# Nanobody variants against a Ruminococcus heavy metal-binding family protein

Target sequence: MVKMTLGVEGMMCPHCEAHVNEDISKAFKVESVVSDHDANTTVVVAEAAISEGELKKVIDEAGYKLVSYACENA

Starting nanobody, numbered sequentially like the target: QVQLQESGGGLVQPGGSLRLSCIASGRTDSLGDMGWFRQVPGKERTFVSGINLIRDRTYYVNSVKGRFTISRDRAKNTVYLQMNSLKPEDTAVYYCAAFDRRDAKTYWGQGTQVTVSS

Co-folded model of the target and the binder:
Amino acid sequence: MVKMTLGVEGMMCPHCEAHVNEDISKAFKVESVVSDHDANTTVVVAEAAISEGELKKVIDEAGYKLVSYACENA
Amino acid sequence: QVQLQESGGGLVQPGGSLRLSCIASGRTDSLGDMGWFRQVPGKERTFVSGINLIRDRTYYVNSVKGRFTISRDRAKNTVYLQMNSLKPEDTAVYYCAAFDRRDAKTYWGQGTQVTVSS
């Protein structure tokens, strides 16, 4: 498993979290997606790494801004 | 820069209605979410309702769902909050907020007072 920790700015509420999770889950095969609008984080766990560029595109199209990316084996 | 101007607050009896407006000006072509927060003195601002300007998704905190409706007029760069069935617990200063994806910052209006009192 691969864990990707994203810094995501612009989520105002728990419903924004749910929509980011949904958009990522629709675009990629993931084990889990958990967003936290207070921490400005989205954590994605998947079998294979998803590139920063691919995730940036989904985050941009959702109306938010990807500001950091870290990828590690989980 | 984005500037936000709220209007439409006031004093109303329980069960009444108000419509808040928030006009966005400046560079508005990179806005993501816009919405409303409210603040009671001595407490932090809390989310009320929002609209994603890219996908037109709307959001509501549970306590206002079914009573408040958020909408927007794209041509006027304006977001509205229709507040029906108002309760004393809705009394607060209401702030418009907008997220600008260009600089990754949230911009705020000055606030408009809503008072619901019998």

All structures and effects described here are computed predictions, and none rests on a binding measurement.

## D33I, A97G and F99T

Modeling suggested that D33I, A97G and F99T greatly loosened binding relative to the starting design, the first running best. The variant could not be placed reliably, so only the old contacts offered clues. D33 in CDR1 had rested against target M12 and Y64 and hydrogen-bonded to Y64, which isoleucine's side chain cannot do. In CDR3, A97 had grazed target M12, while F99 had covered E9, G10, Y64 and K65, a patch probably too broad for threonine.

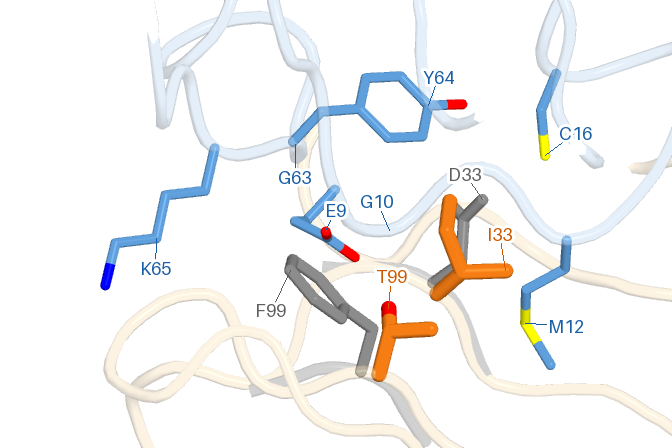
Binder F99T and D33I near target E9, G10, M12, Y64 and K65, with old side chains gray, new ones orange and target residues blue. Throughout, dashed lines are the polar contacts of just the one model drawn; the text counts only contacts that most of the models share.

## Y59T and F99E

Y59T with F99E was flagged as probably binding far more loosely than the running best. No dependable complex emerged. Y59 in CDR2 had lain across target C13, H15, C16 and H19, hydrogen-bonding to H19. The variant gave up both aromatic rings, and glutamate may also have been repelled by target E9.

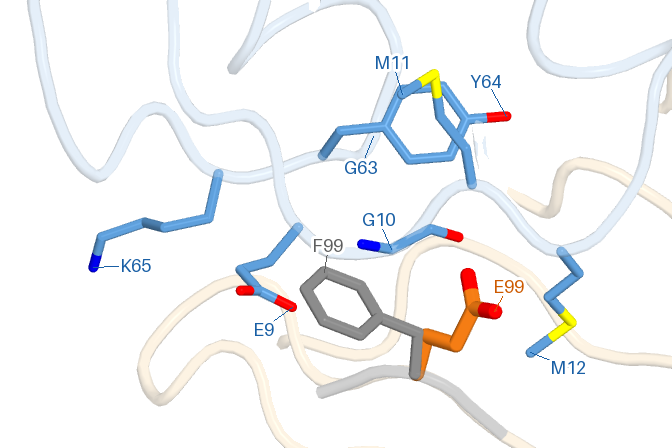
Binder F99E, laid onto the earlier design's pose, near target E9, G10, Y64 and K65.

## Y59S and F99Q

The predicted affinity with Y59S and F99Q was much lower than that of the running best. Its placement was again uncertain. Glutamine is neutral, so charge repulsion could not explain both this result and the previous one. The shared loss of flat, aromatic surface was a likelier cause.

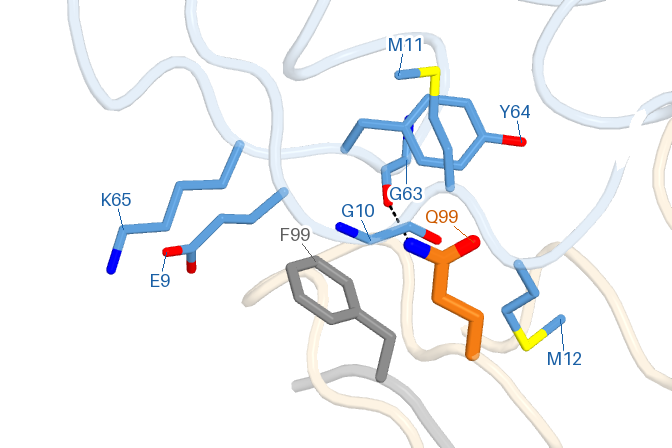
Binder F99Q near target E9, G10, Y64 and K65.

## F99R, R101K and A104I

Swapped into the running best, F99R, R101K and A104I severely impaired predicted binding. These CDR3 changes left no trustworthy pose. R101 had touched target G63 and Y64, with a backbone hydrogen bond to K65, and A104 had sat against E9 and K65. Arginine at 99 might have paired with target E9, but it also brought positive charge toward K65, and isoleucine may have crowded the same area.

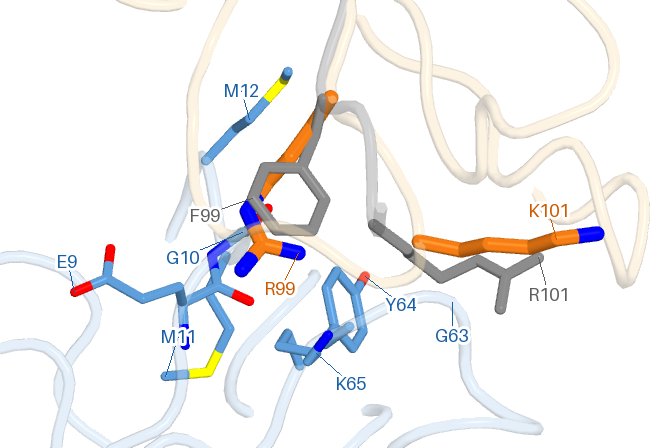
Binder F99R and R101K, laid onto the earlier design's pose, near target E9, G63, Y64 and K65.

## I54V, R55V and T58I

For binding to the target, I54V, R55V and T58I were predicted to be beneficial, and this CDR2 variant became the running best. V54 kept isoleucine's contact with target G63. R55 had formed a salt bridge with target D23 and a hydrogen bond to the E61 backbone, whereas V55 merely brushed E61. Position 58 had no consistent target contact before or after.

Nearby, binder N52 gained a hydrogen bond to target Y64, perhaps through a shift of the loop. The lost salt bridge was evidently dispensable here; exposed ion pairs often contribute little because water competes for both charges.

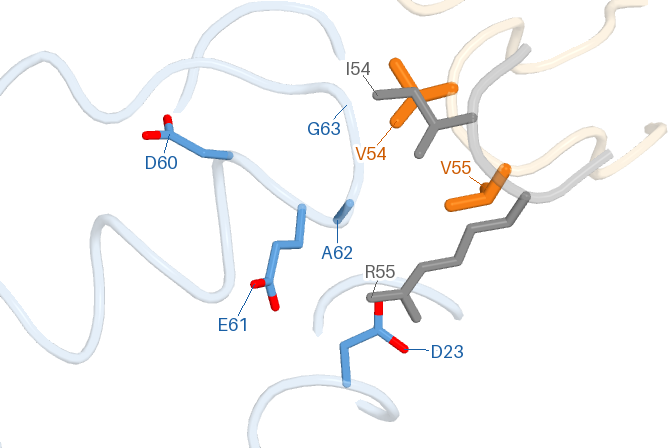
Binder I54V and R55V near target D23, E61, A62 and G63.

## D33S, Y59W and F99I

The model suggested that D33S, Y59W and F99I loosened binding sharply versus the running best. It settled on no clear arrangement. Serine may have been too short to reach target Y64, and tryptophan too bulky for the site at C13, H15, C16 and H19. Isoleucine kept position 99 hydrophobic but lacked a flat face.

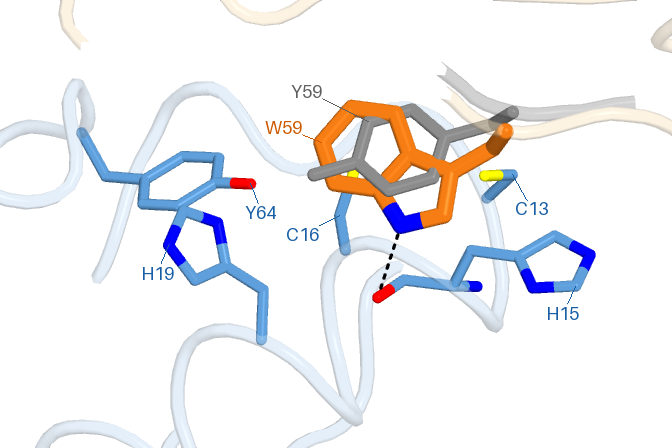
Binder Y59W near target C13, H15, C16 and H19.

## N52F, V55Y and R57K

N52F, V55Y and R57K were flagged as probably much weaker in binding than the running best. Their new contacts could not be established. In CDR2, N52 had hydrogen-bonded to target Y64 and the A62 backbone, which phenylalanine's ring cannot do. R57 had leaned on target H19 and formed a salt bridge with D23; lysine kept the charge without the flat guanidinium group. Tyrosine added bulk where V55 had skimmed target E61.

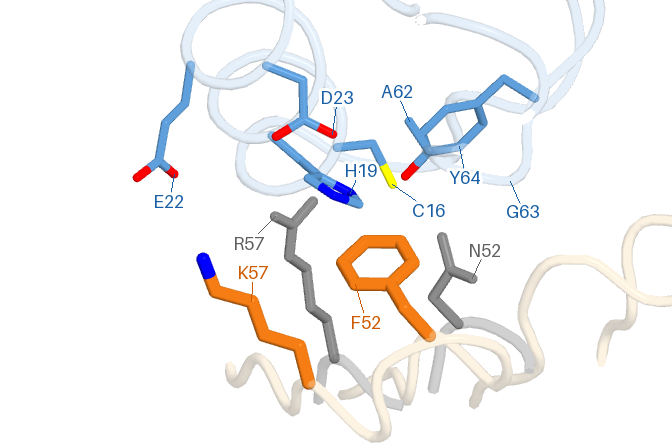
Binder N52F and R57K near target H19, D23, A62 and Y64.

## F99Y and R101W

With F99Y and R101W, computed affinity fell far below that of the running best. The pose was unresolved even though position 99 stayed aromatic. The added hydroxyl may have fitted poorly near target E9 and G10, or tryptophan may have disturbed the backbone hydrogen bond from binder position 101 to target K65.

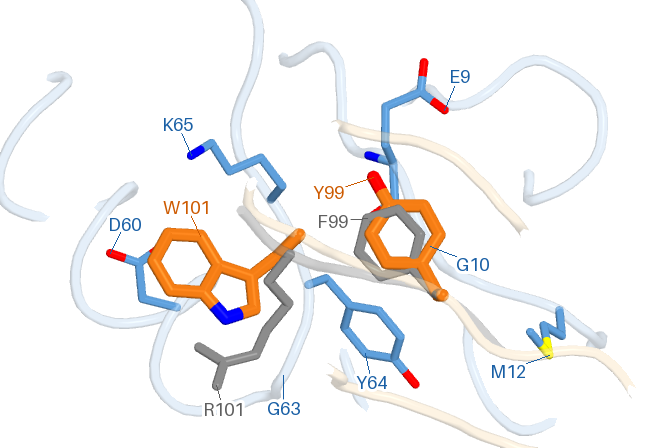
Binder F99Y and R101W, laid onto the earlier design's pose, near target E9, G10, G63, Y64 and K65.

## G32D, A97M and A104L

Introduced into the running best, G32D, A97M and A104L heavily impaired predicted binding. No convincing complex formed. Each enlarged a small residue close to the target: G32 in CDR1 had grazed G63, A97 had grazed M12, and A104 had met E9 and K65. Crowding was plausible, since light contact does not guarantee spare room.

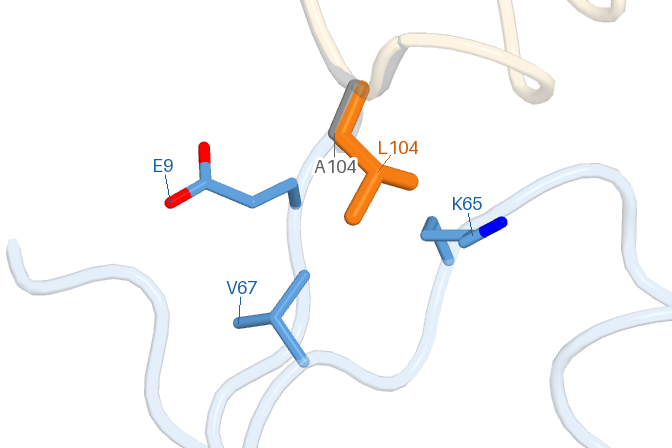
Binder A104L, laid onto the earlier design's pose, near target E9, K65 and V67.

## V55K and Y59F

V55K with Y59F was predicted to benefit binding, and the pair joined the running best. F59 lost the hydrogen bond to target H19 but still covered C13, H15, C16 and H19, suggesting that the ring mattered more than the hydroxyl. K55 lightly touched target D23 and A62 as well as E61. Its charge may have suited that acidic neighborhood, although no salt bridge appeared.

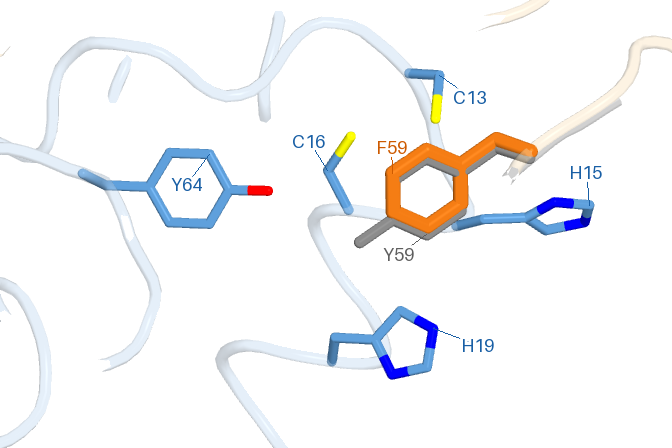
Binder Y59F near target C13, H15, C16 and H19.

## D33N, N52H and F99L

Modeling indicated that D33N, N52H and F99L greatly weakened binding relative to the running best. The variant had no reliable placement. Each swap looked mild, yet binder positions 33, 52 and 99 had all contacted target Y64. Altering the hydrogen-bonding groups and removing a ring together may have dismantled the fit around that tyrosine.

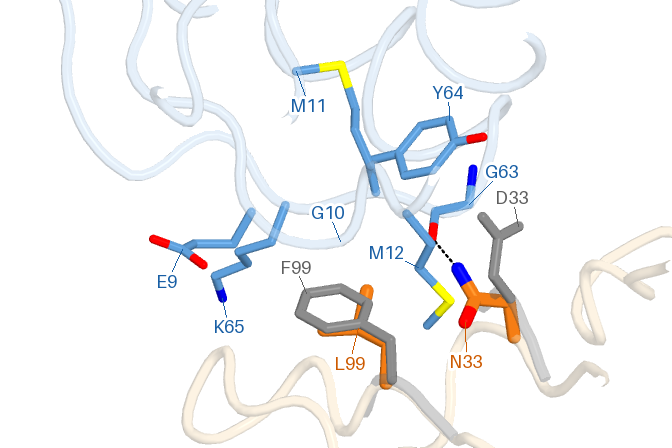
Binder F99L and D33N near target E9, G10, M12, Y64 and K65.

## D33E, N52R and T106W

D33E, N52R and T106W were flagged as probably binding much less tightly than the running best. Several new contacts looked attractive nonetheless. R52 formed a salt bridge with target D23 and kept the bond to the A62 backbone, though it now only rested against Y64. In CDR3, W106 pressed against target G10 and M12, where threonine had just skimmed M12. Binder R101 also regained its backbone bond to target K65.

However, E33 lost target M12 while keeping its bond to Y64, and binder F59 lost target C13 and C16. The larger side chains may have bought their contacts by displacing more valuable ones.

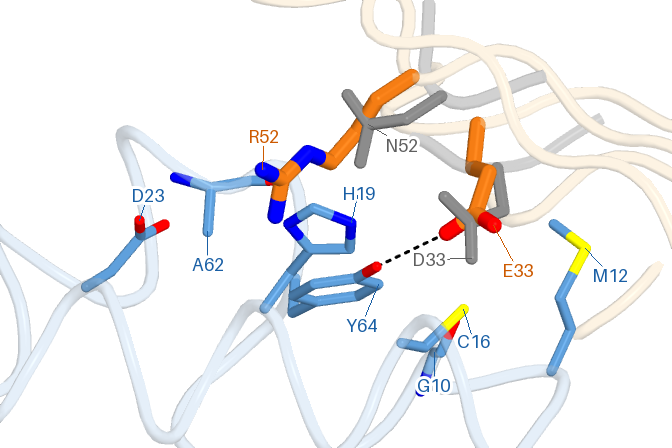
Binder D33E and N52R near target M12, D23, A62 and Y64.

## R57N, F59L and R102E

The modeled affinity with R57N, F59L and R102E was far lower than that of the running best. Its binding geometry remained unclear. Asparagine could not reproduce the salt bridge to target D23, and leucine removed the ring spanning C13, H15, C16 and H19. R102 in CDR3 had only brushed target K65, and any attraction between glutamate and that lysine apparently failed to compensate.

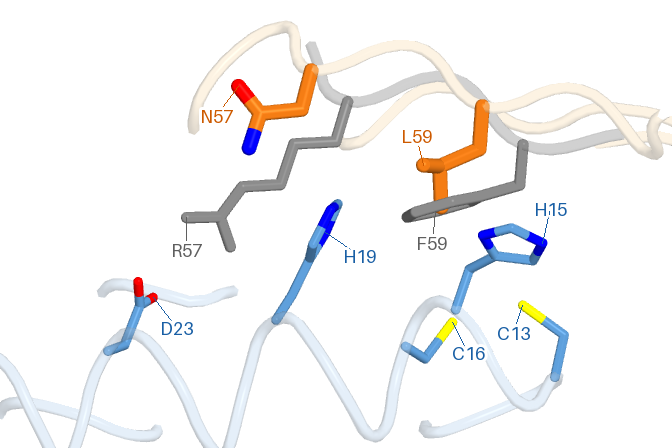
Binder F59L and R57N near target C13, H15, C16, H19 and D23.

## A97G, R102K and T106I

Placed in the running best, A97G, R102K and T106I impaired predicted binding. K102 gained a backbone hydrogen bond to target K65, and I106 made fuller contact with M12 than threonine had. But G97 lost its light touch on that methionine, and binder framework residue F47 lost contact with it too. The rearranged pocket may have held target M12 less well.

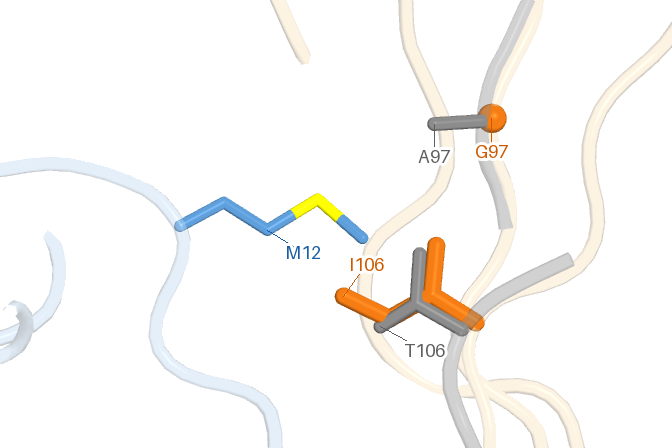
Binder T106I and A97G near target M12.

## D33L, F59Y and R101I

D33L, F59Y and R101I were predicted to harm binding relative to the running best. Y59 kept the ring's contacts and added hydrogen bonds to target H19 and Y64. Elsewhere, that target tyrosine lost partners: L33 touched only M12, I101 touched only G63, and binder N52 no longer bonded to it. Those losses probably outweighed the additions.

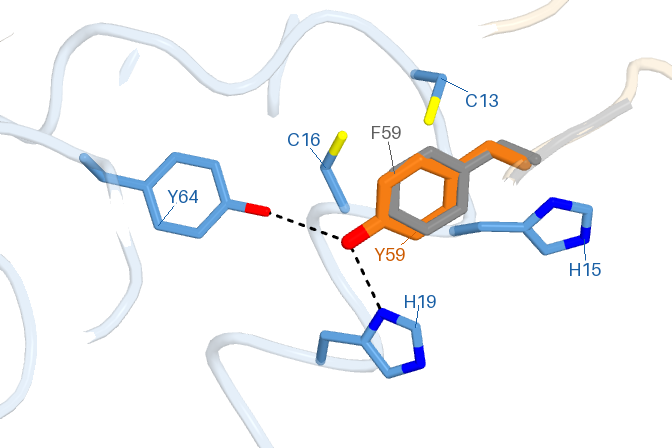
Binder F59Y near target C13, H15, C16, H19 and Y64.

## R57K, A97D and F99R

The model suggested that R57K, A97D and F99R substantially loosened binding versus the running best. It offered no credible pose. R57K and F99R had each appeared in an earlier large predicted loss, and again removed flat groups beside target H19 and Y64. Aspartate at 97 also put a charge near hydrophobic target M12, where shedding water would probably be costly.

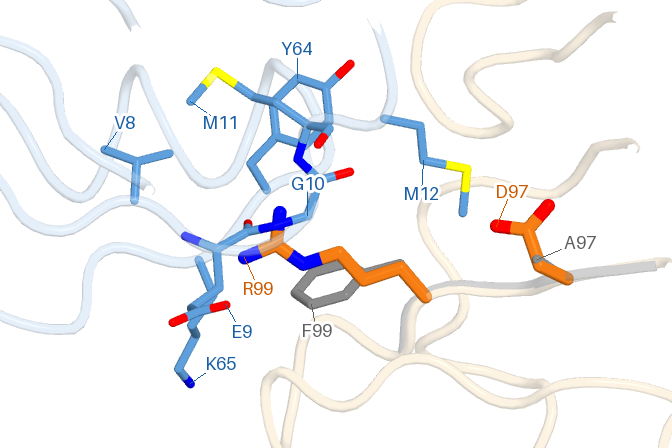
Binder F99R and A97D, laid onto the earlier design's pose, near target E9, G10, M12, Y64 and K65.

## D33P, K55N and F59Y

D33P, K55N and F59Y were flagged as probably tighter in binding than the running best, and all were carried forward. Unlike leucine earlier, P33 stayed against both target M12 and Y64, and its ring may have stiffened CDR1. N55 replaced lysine's glancing contacts with a hydrogen bond to the target A62 backbone. Y59 restored the bond to target H19.

The side-chain bonds from binder positions 33 and 52 to target Y64 both disappeared, suggesting that close packing there could suffice. F59Y had now appeared in both a predicted gain and a loss, so its own contribution remained uncertain.

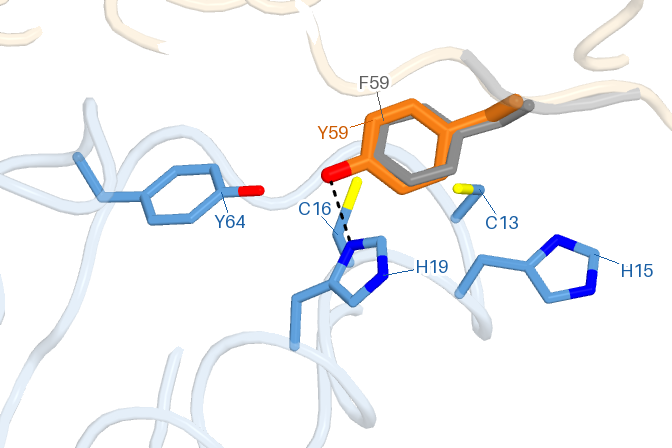
Binder F59Y near target C13, H15, C16, H19 and Y64.

## P33D, A97S and R102S

With P33D, A97S and R102S, predicted affinity was much lower than that of the running best. D33 kept contact with target M12 and Y64 and recovered the hydrogen bond to Y64, while S97 still grazed M12. S102 lost arginine's faint contact with target K65, and binder N55 lost its bond to the A62 backbone. These modest changes did not readily explain so large a drop.

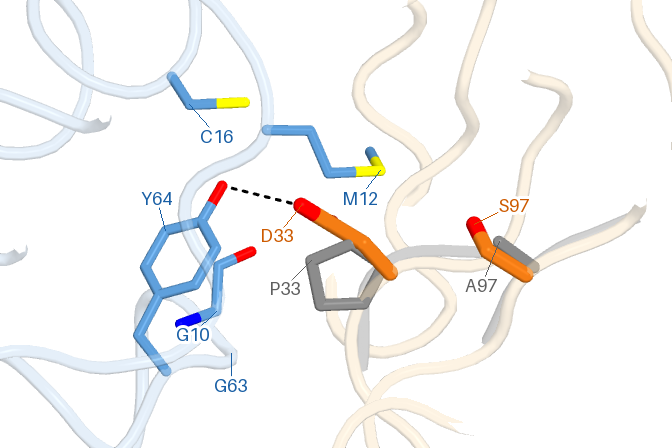
Binder P33D and A97S near target G10, M12 and Y64.

## The overall best design and what the target favors

The best design carried D33P, I54V, R55N and T58I relative to the start. It had a confidently modeled interface and was predicted to bind far better.

Final sequence: QVQLQESGGGLVQPGGSLRLSCIASGRTDSLGPMGWFRQVPGKERTFVSGINLVNDRIYYVNSVKGRFTISRDRAKNTVYLQMNSLKPEDTAVYYCAAFDRRDAKTYWGQGTQVTVSS

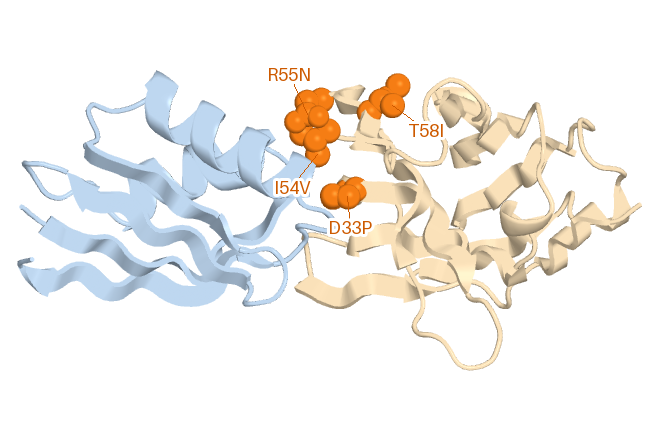
The whole final complex, with the target pale blue, the binder pale orange and side chains that differ from the start as orange spheres.

No mutation was tested alone, so these preferences are inferences from combinations. The predictions favor phenylalanine at binder position 99, against target E9, G10, Y64 and K65; every replacement accompanied a large loss. At 59 they favor tyrosine or phenylalanine across target C13, H15, C16 and H19. Target M12 appears to prefer nonpolar surroundings, supplied by binder P33 and framework F37 and F47, with P33 also reaching Y64.

Among polar contacts, the predictions favor binder N52 and N55 bonding to the target A62 backbone, R57 meeting H19 and D23, and R101 lying against G63 and Y64 with its backbone bonded to K65. Position 55 accepted varied chemistry, and valine sufficed at 54 against target G63.

The predictions argue against removing the rings at binder positions 59 and 99, enlarging G32, N52 or A104, replacing A97, or adding bulk at 106. Above all, they disfavor gaining a hydrogen bond or salt bridge at the expense of packing around target M12, Y64 and the cysteines.